Target, a putative Se/S carrier protein-like domain-containing protein from Clostridiaceae: MEKEFHVITFESTHYAIMIEKKLKGKYNVQTIPTPREITASCGLSIMFQNQELDEIIQELINLEVDKNMFDIYKIVKTDKGKKAEQINWR

Starting nanobody, numbered sequentially along the chain: DVQLVESGGGSVQAGGSLRLSCAASGRISFIAAVAWFRQAPGKEREFVVAIDELFDTISYADSVKGRFTISVDNAKDTVYLQMNSLKPEDTAVYYCAASQYYDMDYDNFKYWGLGTQVTVSS

The predicted pose of the binder on its target:
């Protein structure tokens, strides 16, 4: 079993809370501590499943805020450890 | 969806060791946590140990700390519980459980095995 998921990282807690409110109830999301493989200003991230990636990207694209305040990473867990890959979503 | 199957239970004398296995099969959704619970006759099910698959954080119940060790074989989708220095009070049915949520709230463990009996005699 290969384990993959996505996280949204933020430059501030304000954006993390805002995005959590926008996505919660519409998508299966969870707020988690930012994975240590990722450097971000905010220690909170939003985790979601791969199936929801395209829809969540569209939500972020439609926001009227500086898109540089968010990043999306794919996390892959293998026998050798975890790897974080930044998604080009803009 | 996910099916969990425990194995490795049995009878041992106090001070002995057993290794339990929990194999996952079926169409696997994202699993964020795996835990072992146990239930002795006439008692409520109690937490034994959990591992967080996101951060590899392990939490043991105080009663088993230092004696039990959880480990994961991701290639086989199997979690192990090594139980050393067993005591009669460890006698119980041991259940493997899995959750799709990061937090370890008991109510979030939606996938359960049928259990494996562990009996520790004096």
């Amino acid at each position: 079993m290969e384990k993959e998921f996505h996280v949204i990282t933020f430059e501030s807690t304000h954006y993390a809370i805002m995005i959590e409110k926008k996505l919660k109830g519409k998508y299966n999301v969870q707020t988690i501590p930012t994975p240590r493989e990722i450097t971000a200003s905010c220690g909170l991230s939003i985790m979601f499943q791969n199936q929801e990636l395209d829809e969540i990207i569209q939500e972020l694209i439609n926001l009227e805020v500086d898109k540089n305040m968010f990043d999306i990473y794919k996390i892959v867990k293998t026998d050798k450890g975890k790897k974080a890959e930044q998604i080009n979503w803009r | 969806d996910v099916q969990l199957v425990e194995s490795g239970g049995g009878s041992v004398q106090a001070g002995g060791s057993l290794r339990l296995s929990c194999a996952a099969s079926g169409r696997i959704s994202f699993i964020a946590a795996v835990a072992w619970f146990r239930q002795a006759p006439g008692k409520e099910r109690e937490f034994v140990v959990a591992i967080d698959e996101l951060f590899d954080t392990i939490s043991y119940a105080d009663s088993v700390k230092g004696r039990f060790t959880i480990s994961v074989d991701n290639a086989k989708d199997t979690v192990y519980l090594q139980m050393n220095s067993l005591k009669p009070e460890d006698t119980a049915v041991y259940y493997c459980a899995a959750s799709q949520y990061y937090d370890m709230d008991y109510d979030n463990f939606k996938y359960w095995g049928l259990g494996t009996q562990v009996t520790v005699s004096s």

The site combined a hydrophobic strand surface (target Phe5, Ile32 and Met47), nearby Pro33 and Pro35, and a polar rim including Lys3, Gln30, Lys77 and Lys82. The binder met it with all three CDR loops and some framework. All structures and binding effects were computed, not measured. Each mutant was made from the template, the best design up to that point.

## Mutant 1: Leu54Tyr

Binder Leu54, in CDR2, lay against target Phe5, Ile32 and Met47, and made a backbone hydrogen bond to Lys82. The predicted binding outlook for Leu54Tyr was negative, and the template stayed. The mutant could not be placed reliably on the target. A long ring with a polar tip may not fit this hydrophobic patch.

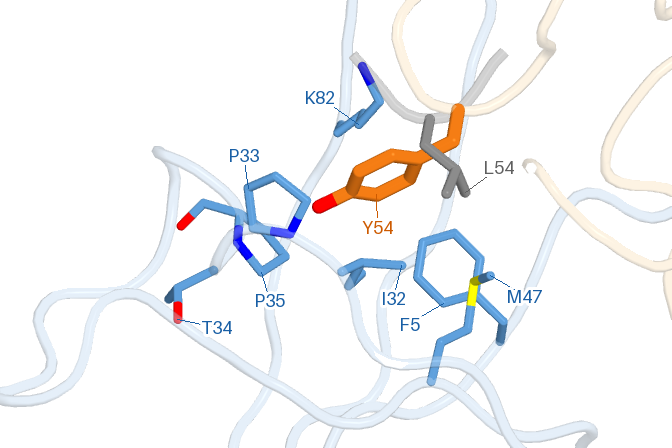
Leu54Tyr (old side chain gray, new orange) with target Phe5, Ile32, Met47 and Lys82 (blue). Dashes in these pictures mark polar contacts in a single prediction; the discussion ignores those that don't recur across predictions.

## Mutant 2: Tyr101Arg

Binder Tyr101, in CDR3, rested against target Gln30. Set against the template, Tyr101Arg was predicted to bind better, and it became the new template. Arginine kept that contact and added a hydrogen bond to the backbone of target Val29. Its long, flexible arm probably brought a donor within reach of the backbone carbonyl.

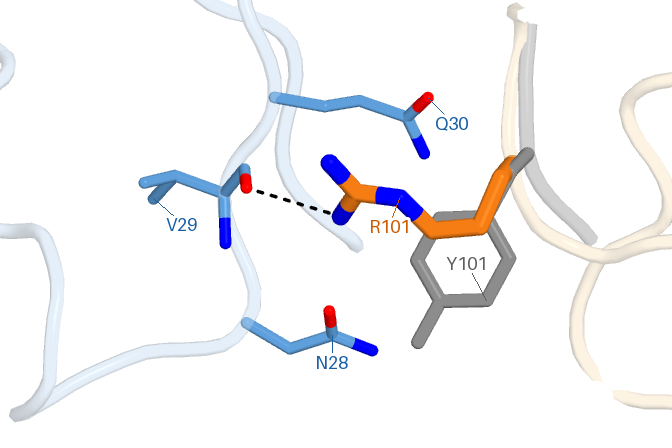
Tyr101Arg with target Asn28, Val29 and Gln30.

## Mutant 3: Gln100Leu

Binder Gln100, in CDR3, made a backbone hydrogen bond to target Gln30. For predicted binding, Gln100Leu was highly beneficial, and it was carried forward. That bond remained, and the changes came in CDR1. Binder Ile28 and Ser29 reached target Gln51, while binder Phe30 traded packing against target Gln49 for a backbone hydrogen bond. Leucine may have helped indirectly, by settling the neighboring loop.

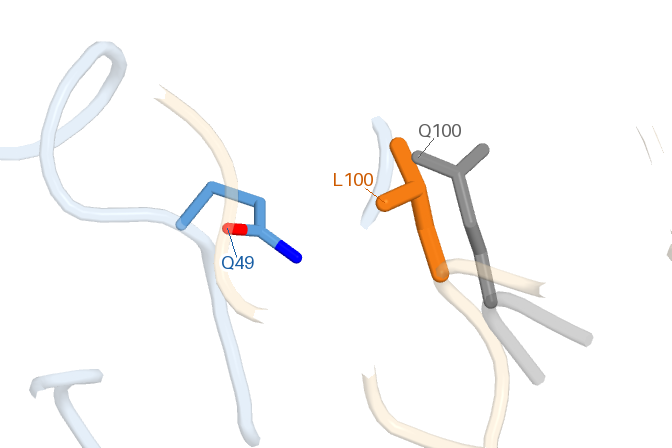
Gln100Leu with target Gln49.

## Mutant 4: Phe55Leu

Binder Phe55, in CDR2, leaned on target Pro33. Phe55Leu appeared to impair modelled binding severely and was dropped. No dependable binding arrangement emerged. Aromatic faces stack well on proline rings, and an aliphatic side chain probably could not substitute.

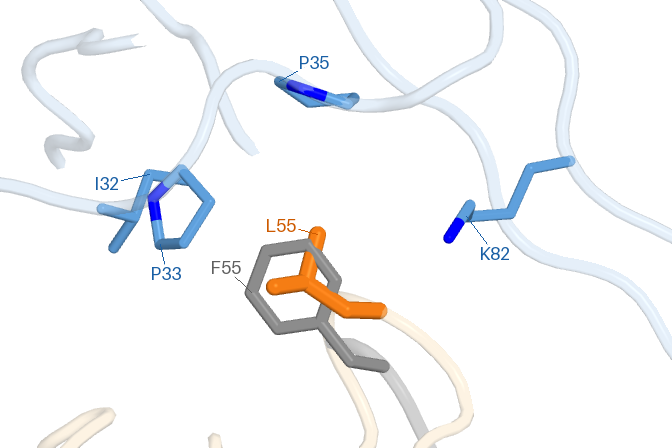
Phe55Leu with target Ile32, Pro33, Pro35 and Lys82.

## Mutant 5: Gly26Tyr

Binder Gly26, in CDR1, had no persistent target contact. With Gly26Tyr in place, the template was expected to remain much the better binder, so it stayed. Tyrosine found no steady partner, and the binder shifted. Its Ile28 left target Gln51, its Ile31 left target Met1, and its Asp77 lost a salt bridge to target Lys3. The loop may need glycine's small size or backbone freedom.

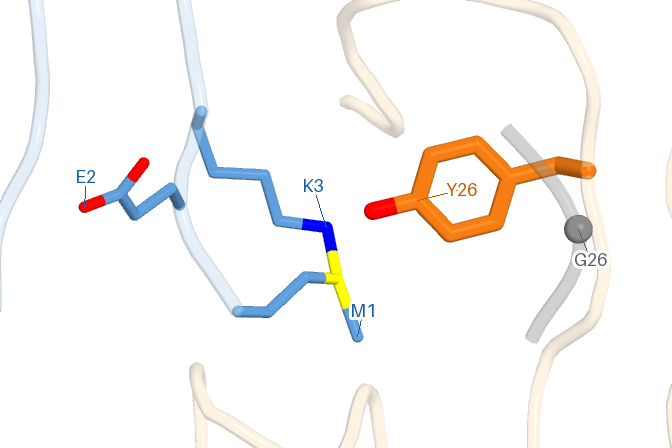
Gly26Tyr with target Met1, Glu2 and Lys3.

## Mutant 6: Gly26Phe

The same non-contacting binder glycine was replaced with phenylalanine. The predicted outlook for Gly26Phe was strongly negative, and glycine was retained. The mutant's position on the target was uncertain. Since both rings fared badly, bulk or lost flexibility seemed a likelier cause than tyrosine's hydroxyl.

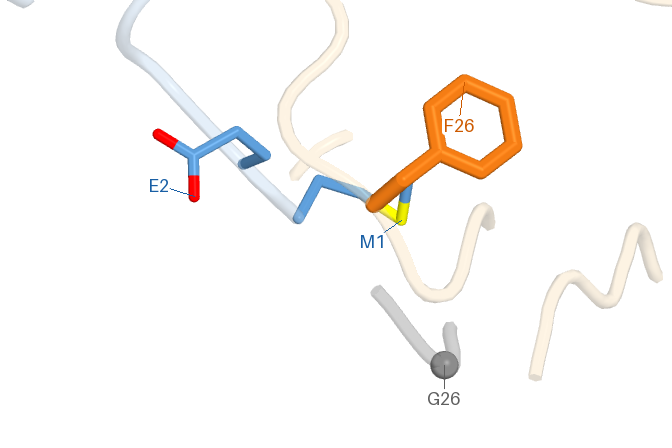
Gly26Phe, laid onto the template's pose, with target Met1 and Glu2.

## Mutant 7: Arg101Lys

Binder Arg101 touched target Gln30 and hydrogen-bonded to the Val29 backbone. Compared with the template, Arg101Lys was far inferior in predicted binding and was set aside. Lysine still touched target Gln30 but bonded to Asn28 instead of Val29. Binder Ile28 also lost target Gln51, and binder Phe30 lost target Lys77. Arginine's reach and guanidinium geometry probably mattered more than charge alone.

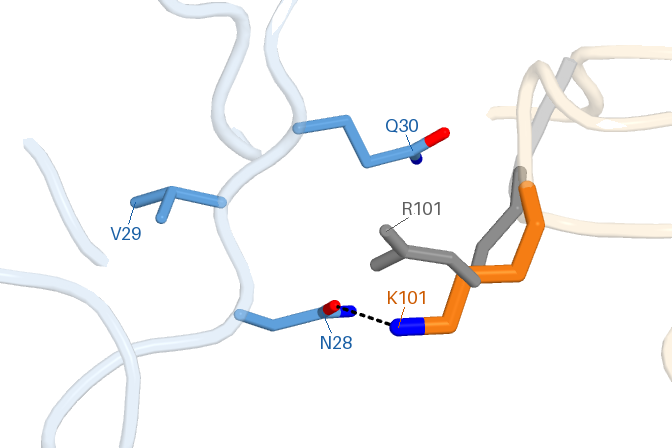
Arg101Lys with target Asn28, Val29 and Gln30.

## Mutant 8: Ala32Val

Binder Ala32, in CDR1, made no lasting contact with the target. For computed binding, Ala32Val was beneficial, and it joined Leu100 and Arg101 in the template. Valine reached target Met47, and binder Glu53 gained a backbone hydrogen bond to target Lys82. The added methyl groups probably filled a small gap at the hydrophobic patch.

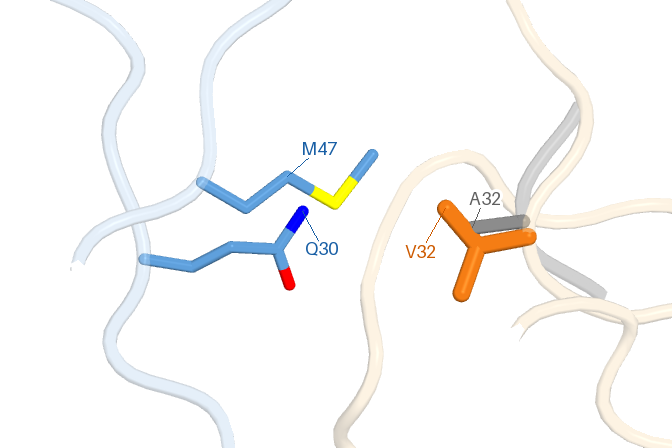
Ala32Val with target Gln30 and Met47.

## Mutant 9: Glu53Trp

Binder Glu53, in CDR2, formed a salt bridge with target Lys77 and backbone hydrogen bonds to Lys77 and Lys82. Glu53Trp appeared to weaken predicted binding greatly and was not kept. Tryptophan lay against target Lys3 instead, and the binder moved, pulling its Phe30 off target Lys3 and Glu4. New hydrogen bonds from binder Asn74 evidently did not compensate. This lysine-rich rim probably suits an acid better than a bulky neutral ring.

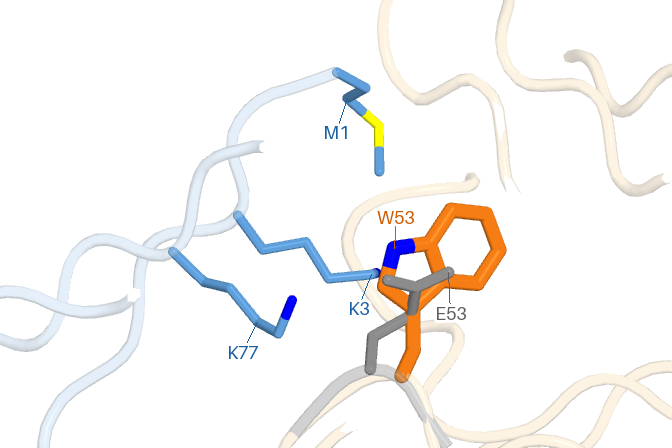
Glu53Trp with target Met1, Lys3 and Lys77.

## Mutant 10: Ile28Thr

Binder Ile28, in CDR1, only grazed target Glu2 and Gln51. Had Ile28Thr gone ahead, predicted binding would have fallen far below the template's, so isoleucine stayed. Thr28 made a backbone hydrogen bond to target Lys3 in a shifted complex. Binder Ser29 lost target Gln51, and binder Phe30 lost target Lys3 and Glu4. Threonine may have been too small to hold the loop in place.

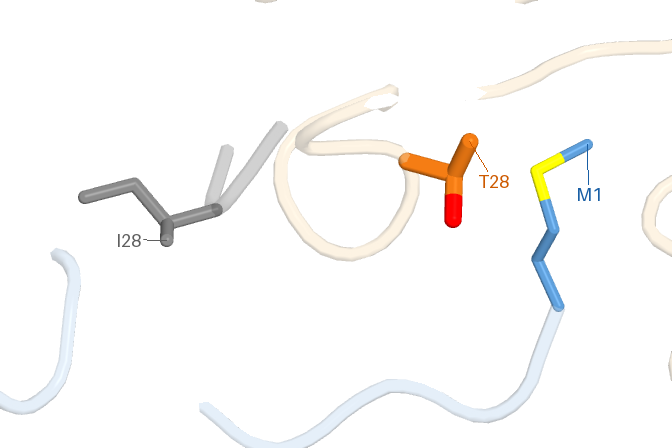
Ile28Thr, with the old binder laid onto the new pose, beside target Met1.

## Mutant 11: Phe30Ser

Binder Phe30, in CDR1, contacted target Glu2 through Phe5 as well as Lys77, and made a backbone hydrogen bond to Gln49. The computed outlook for Phe30Ser was strongly negative, and the template stood. Serine offered only a hydrogen bond to target Asn50. Binder Val32 gained target Phe5, but binder Leu54 lost target Ile32. A small polar group probably could not replace the ring's broad packing.

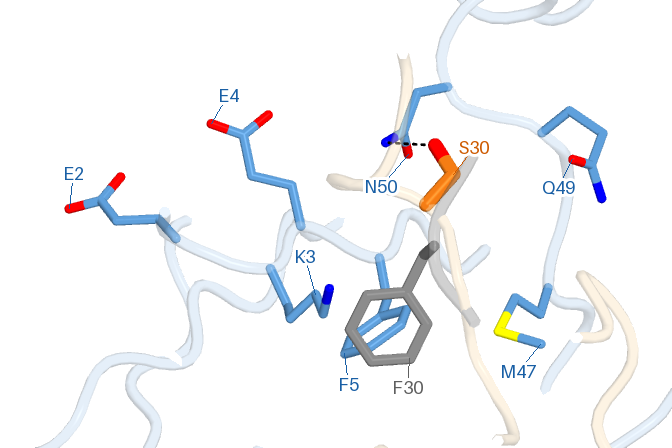
Phe30Ser with target Glu2, Lys3, Glu4, Phe5, Gln49 and Asn50.

## Mutant 12: Arg27Tyr

Binder Arg27, in CDR1, brushed target Met1 and Glu2. Measured against the template only in the model, Arg27Tyr was a far weaker binder and was discarded. Tyrosine made no steady contact, binder Ser29 lost target Gln51, and binder Phe30 exchanged target Lys3 and Glu4 for Gln49. Arginine's charge may have helped orient the loop near the target's glutamates, though no salt bridge was seen.

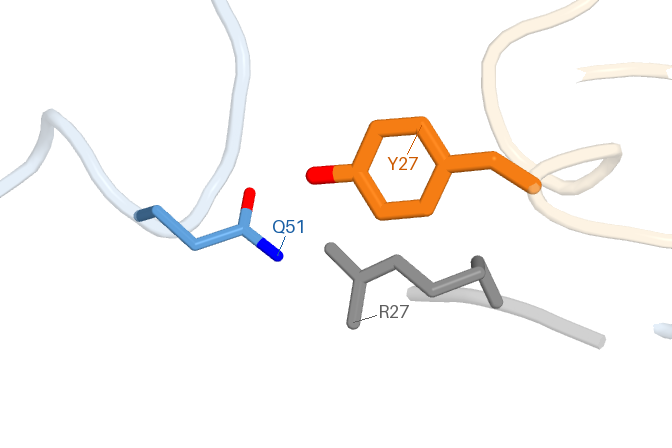
Arg27Tyr with target Gln51.

## Mutant 13: Phe109Met

Binder Phe109, in CDR3, had no stable contact with the target. For expected binding, Phe109Met was very harmful, and it was left out. Methionine also stayed clear of the target, yet binder Ser29 and Phe30 rearranged as in the previous mutant. The contacts gave no direct explanation, but the ring may brace the loops from within.

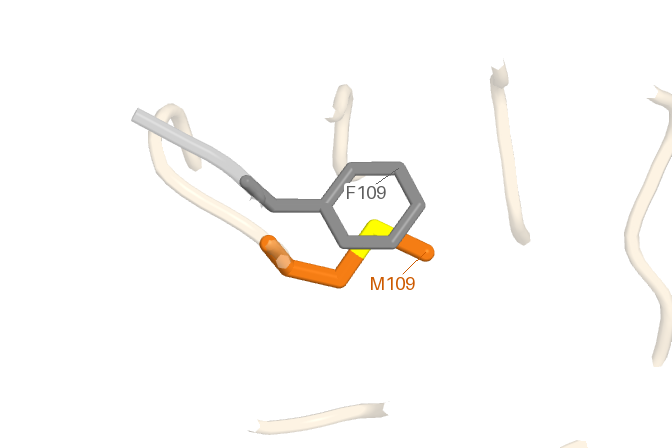
Phe109Met, with no target residue close enough to be drawn.

## Mutant 14: Val34Met

Binder Val34, at the end of CDR1, did not steadily touch the target. Val34Met appeared to reduce modelled binding sharply, so valine remained. Methionine made no contact either, but the binder shifted, and its Phe30 moved from target Lys3 and Glu4 to Gln49 and Gln51. A longer side chain may have disturbed the packing beneath the loop.

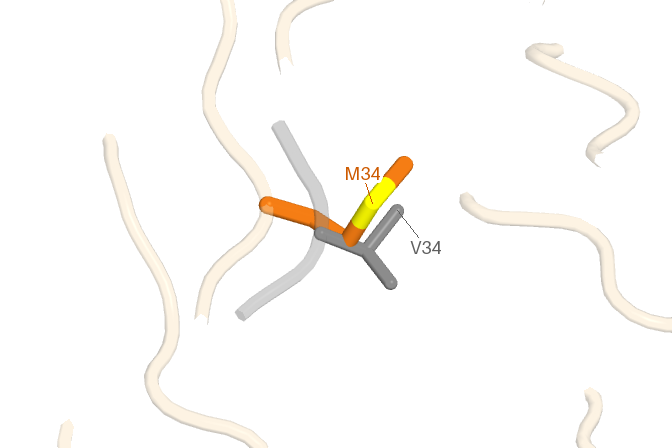
Val34Met, with no target residue near enough to show.

## Mutant 15: Ile28His

Binder Ile28, in light contact with target Glu2 and Gln51, was replaced with histidine. With Ile28His, the template was predicted to be roughly matched, and it stayed unchanged. His28 made a backbone hydrogen bond to target Gln51, perhaps offsetting the bond that binder Ser29 lost there. Taken with the threonine mutant, this suggested that size mattered more here than hydrophobicity.

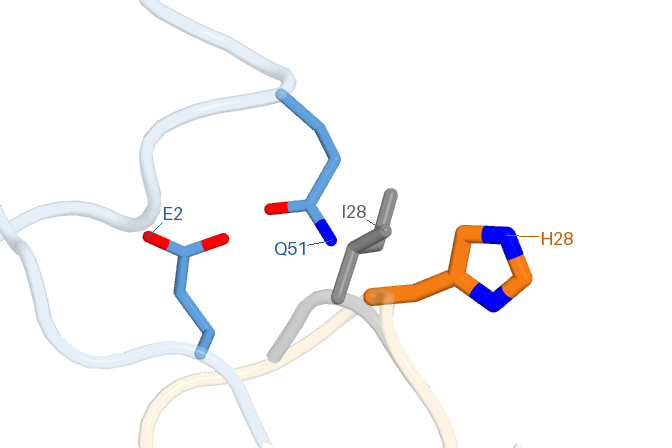
Ile28His with target Glu2 and Gln51.

## Mutant 16: Phe55Val

Binder Phe55 now lay against both target Pro33 and Pro35. The predicted outlook for Phe55Val was strongly negative, and phenylalanine was kept. Valine still touched both prolines, but binder Ser29 lost target Gln51, and binder Phe30 lost target Lys3 and Glu4. As with leucine, a smaller aliphatic group seemed unable to seat the binder as the ring did.

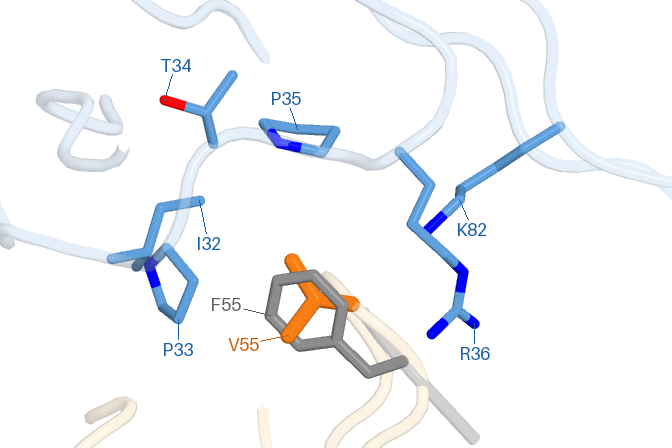
Phe55Val with target Ile32, Pro33, Pro35 and Lys82.

## Final design and the target's preferences

The best design was Ala32Val + Gln100Leu + Tyr101Arg, with a confidently modelled interface and far better predicted binding than the start.

Final sequence: DVQLVESGGGSVQAGGSLRLSCAASGRISFIVAVAWFRQAPGKEREFVVAIDELFDTISYADSVKGRFTISVDNAKDTVYLQMNSLKPEDTAVYYCAASLRYDMDYDNFKYWGLGTQVTVSS

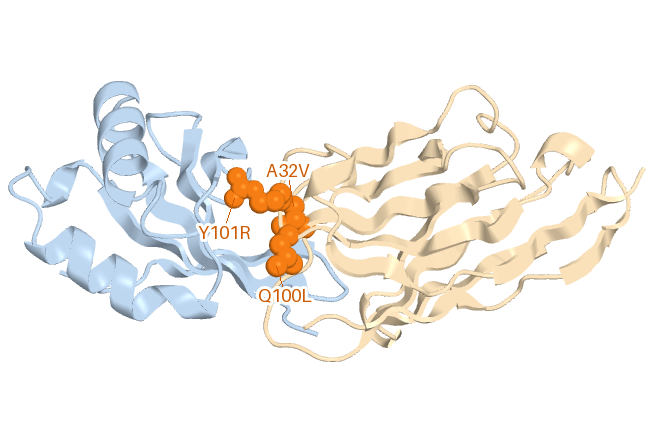
The final complex, target pale blue and binder pale orange, with the side chains that differ from the start as orange spheres.

The predictions favored a hydrophobic center, with binder Phe30 over the target's N-terminal segment, Leu54 on target Phe5, Ile32 and Met47, and a modestly sized Val32 against target Met47. They favored an aromatic ring at binder position 55 for the target's prolines and an acid at 53 for target Lys77. In CDR3, they preferred leucine at 100, probably for an indirect effect, and arginine at 101 to reach the target's Val29 backbone. Binder Asp56, paired with target Lys77 and Lys82, and binder Tyr102, on target Ile32 and Pro33, also formed part of the interface but were never varied.

The predictions disfavored shrinking binder Phe30 or Phe55, placing large rings at 26, 53 or 54, and substituting lysine at 101. Position 28 tolerated histidine but not threonine. They also favored keeping binder Arg27, Val34 and Phe109. These barely met the target or missed it altogether, yet each replacement there cost binder Phe30 its hold on target Lys3 and Glu4.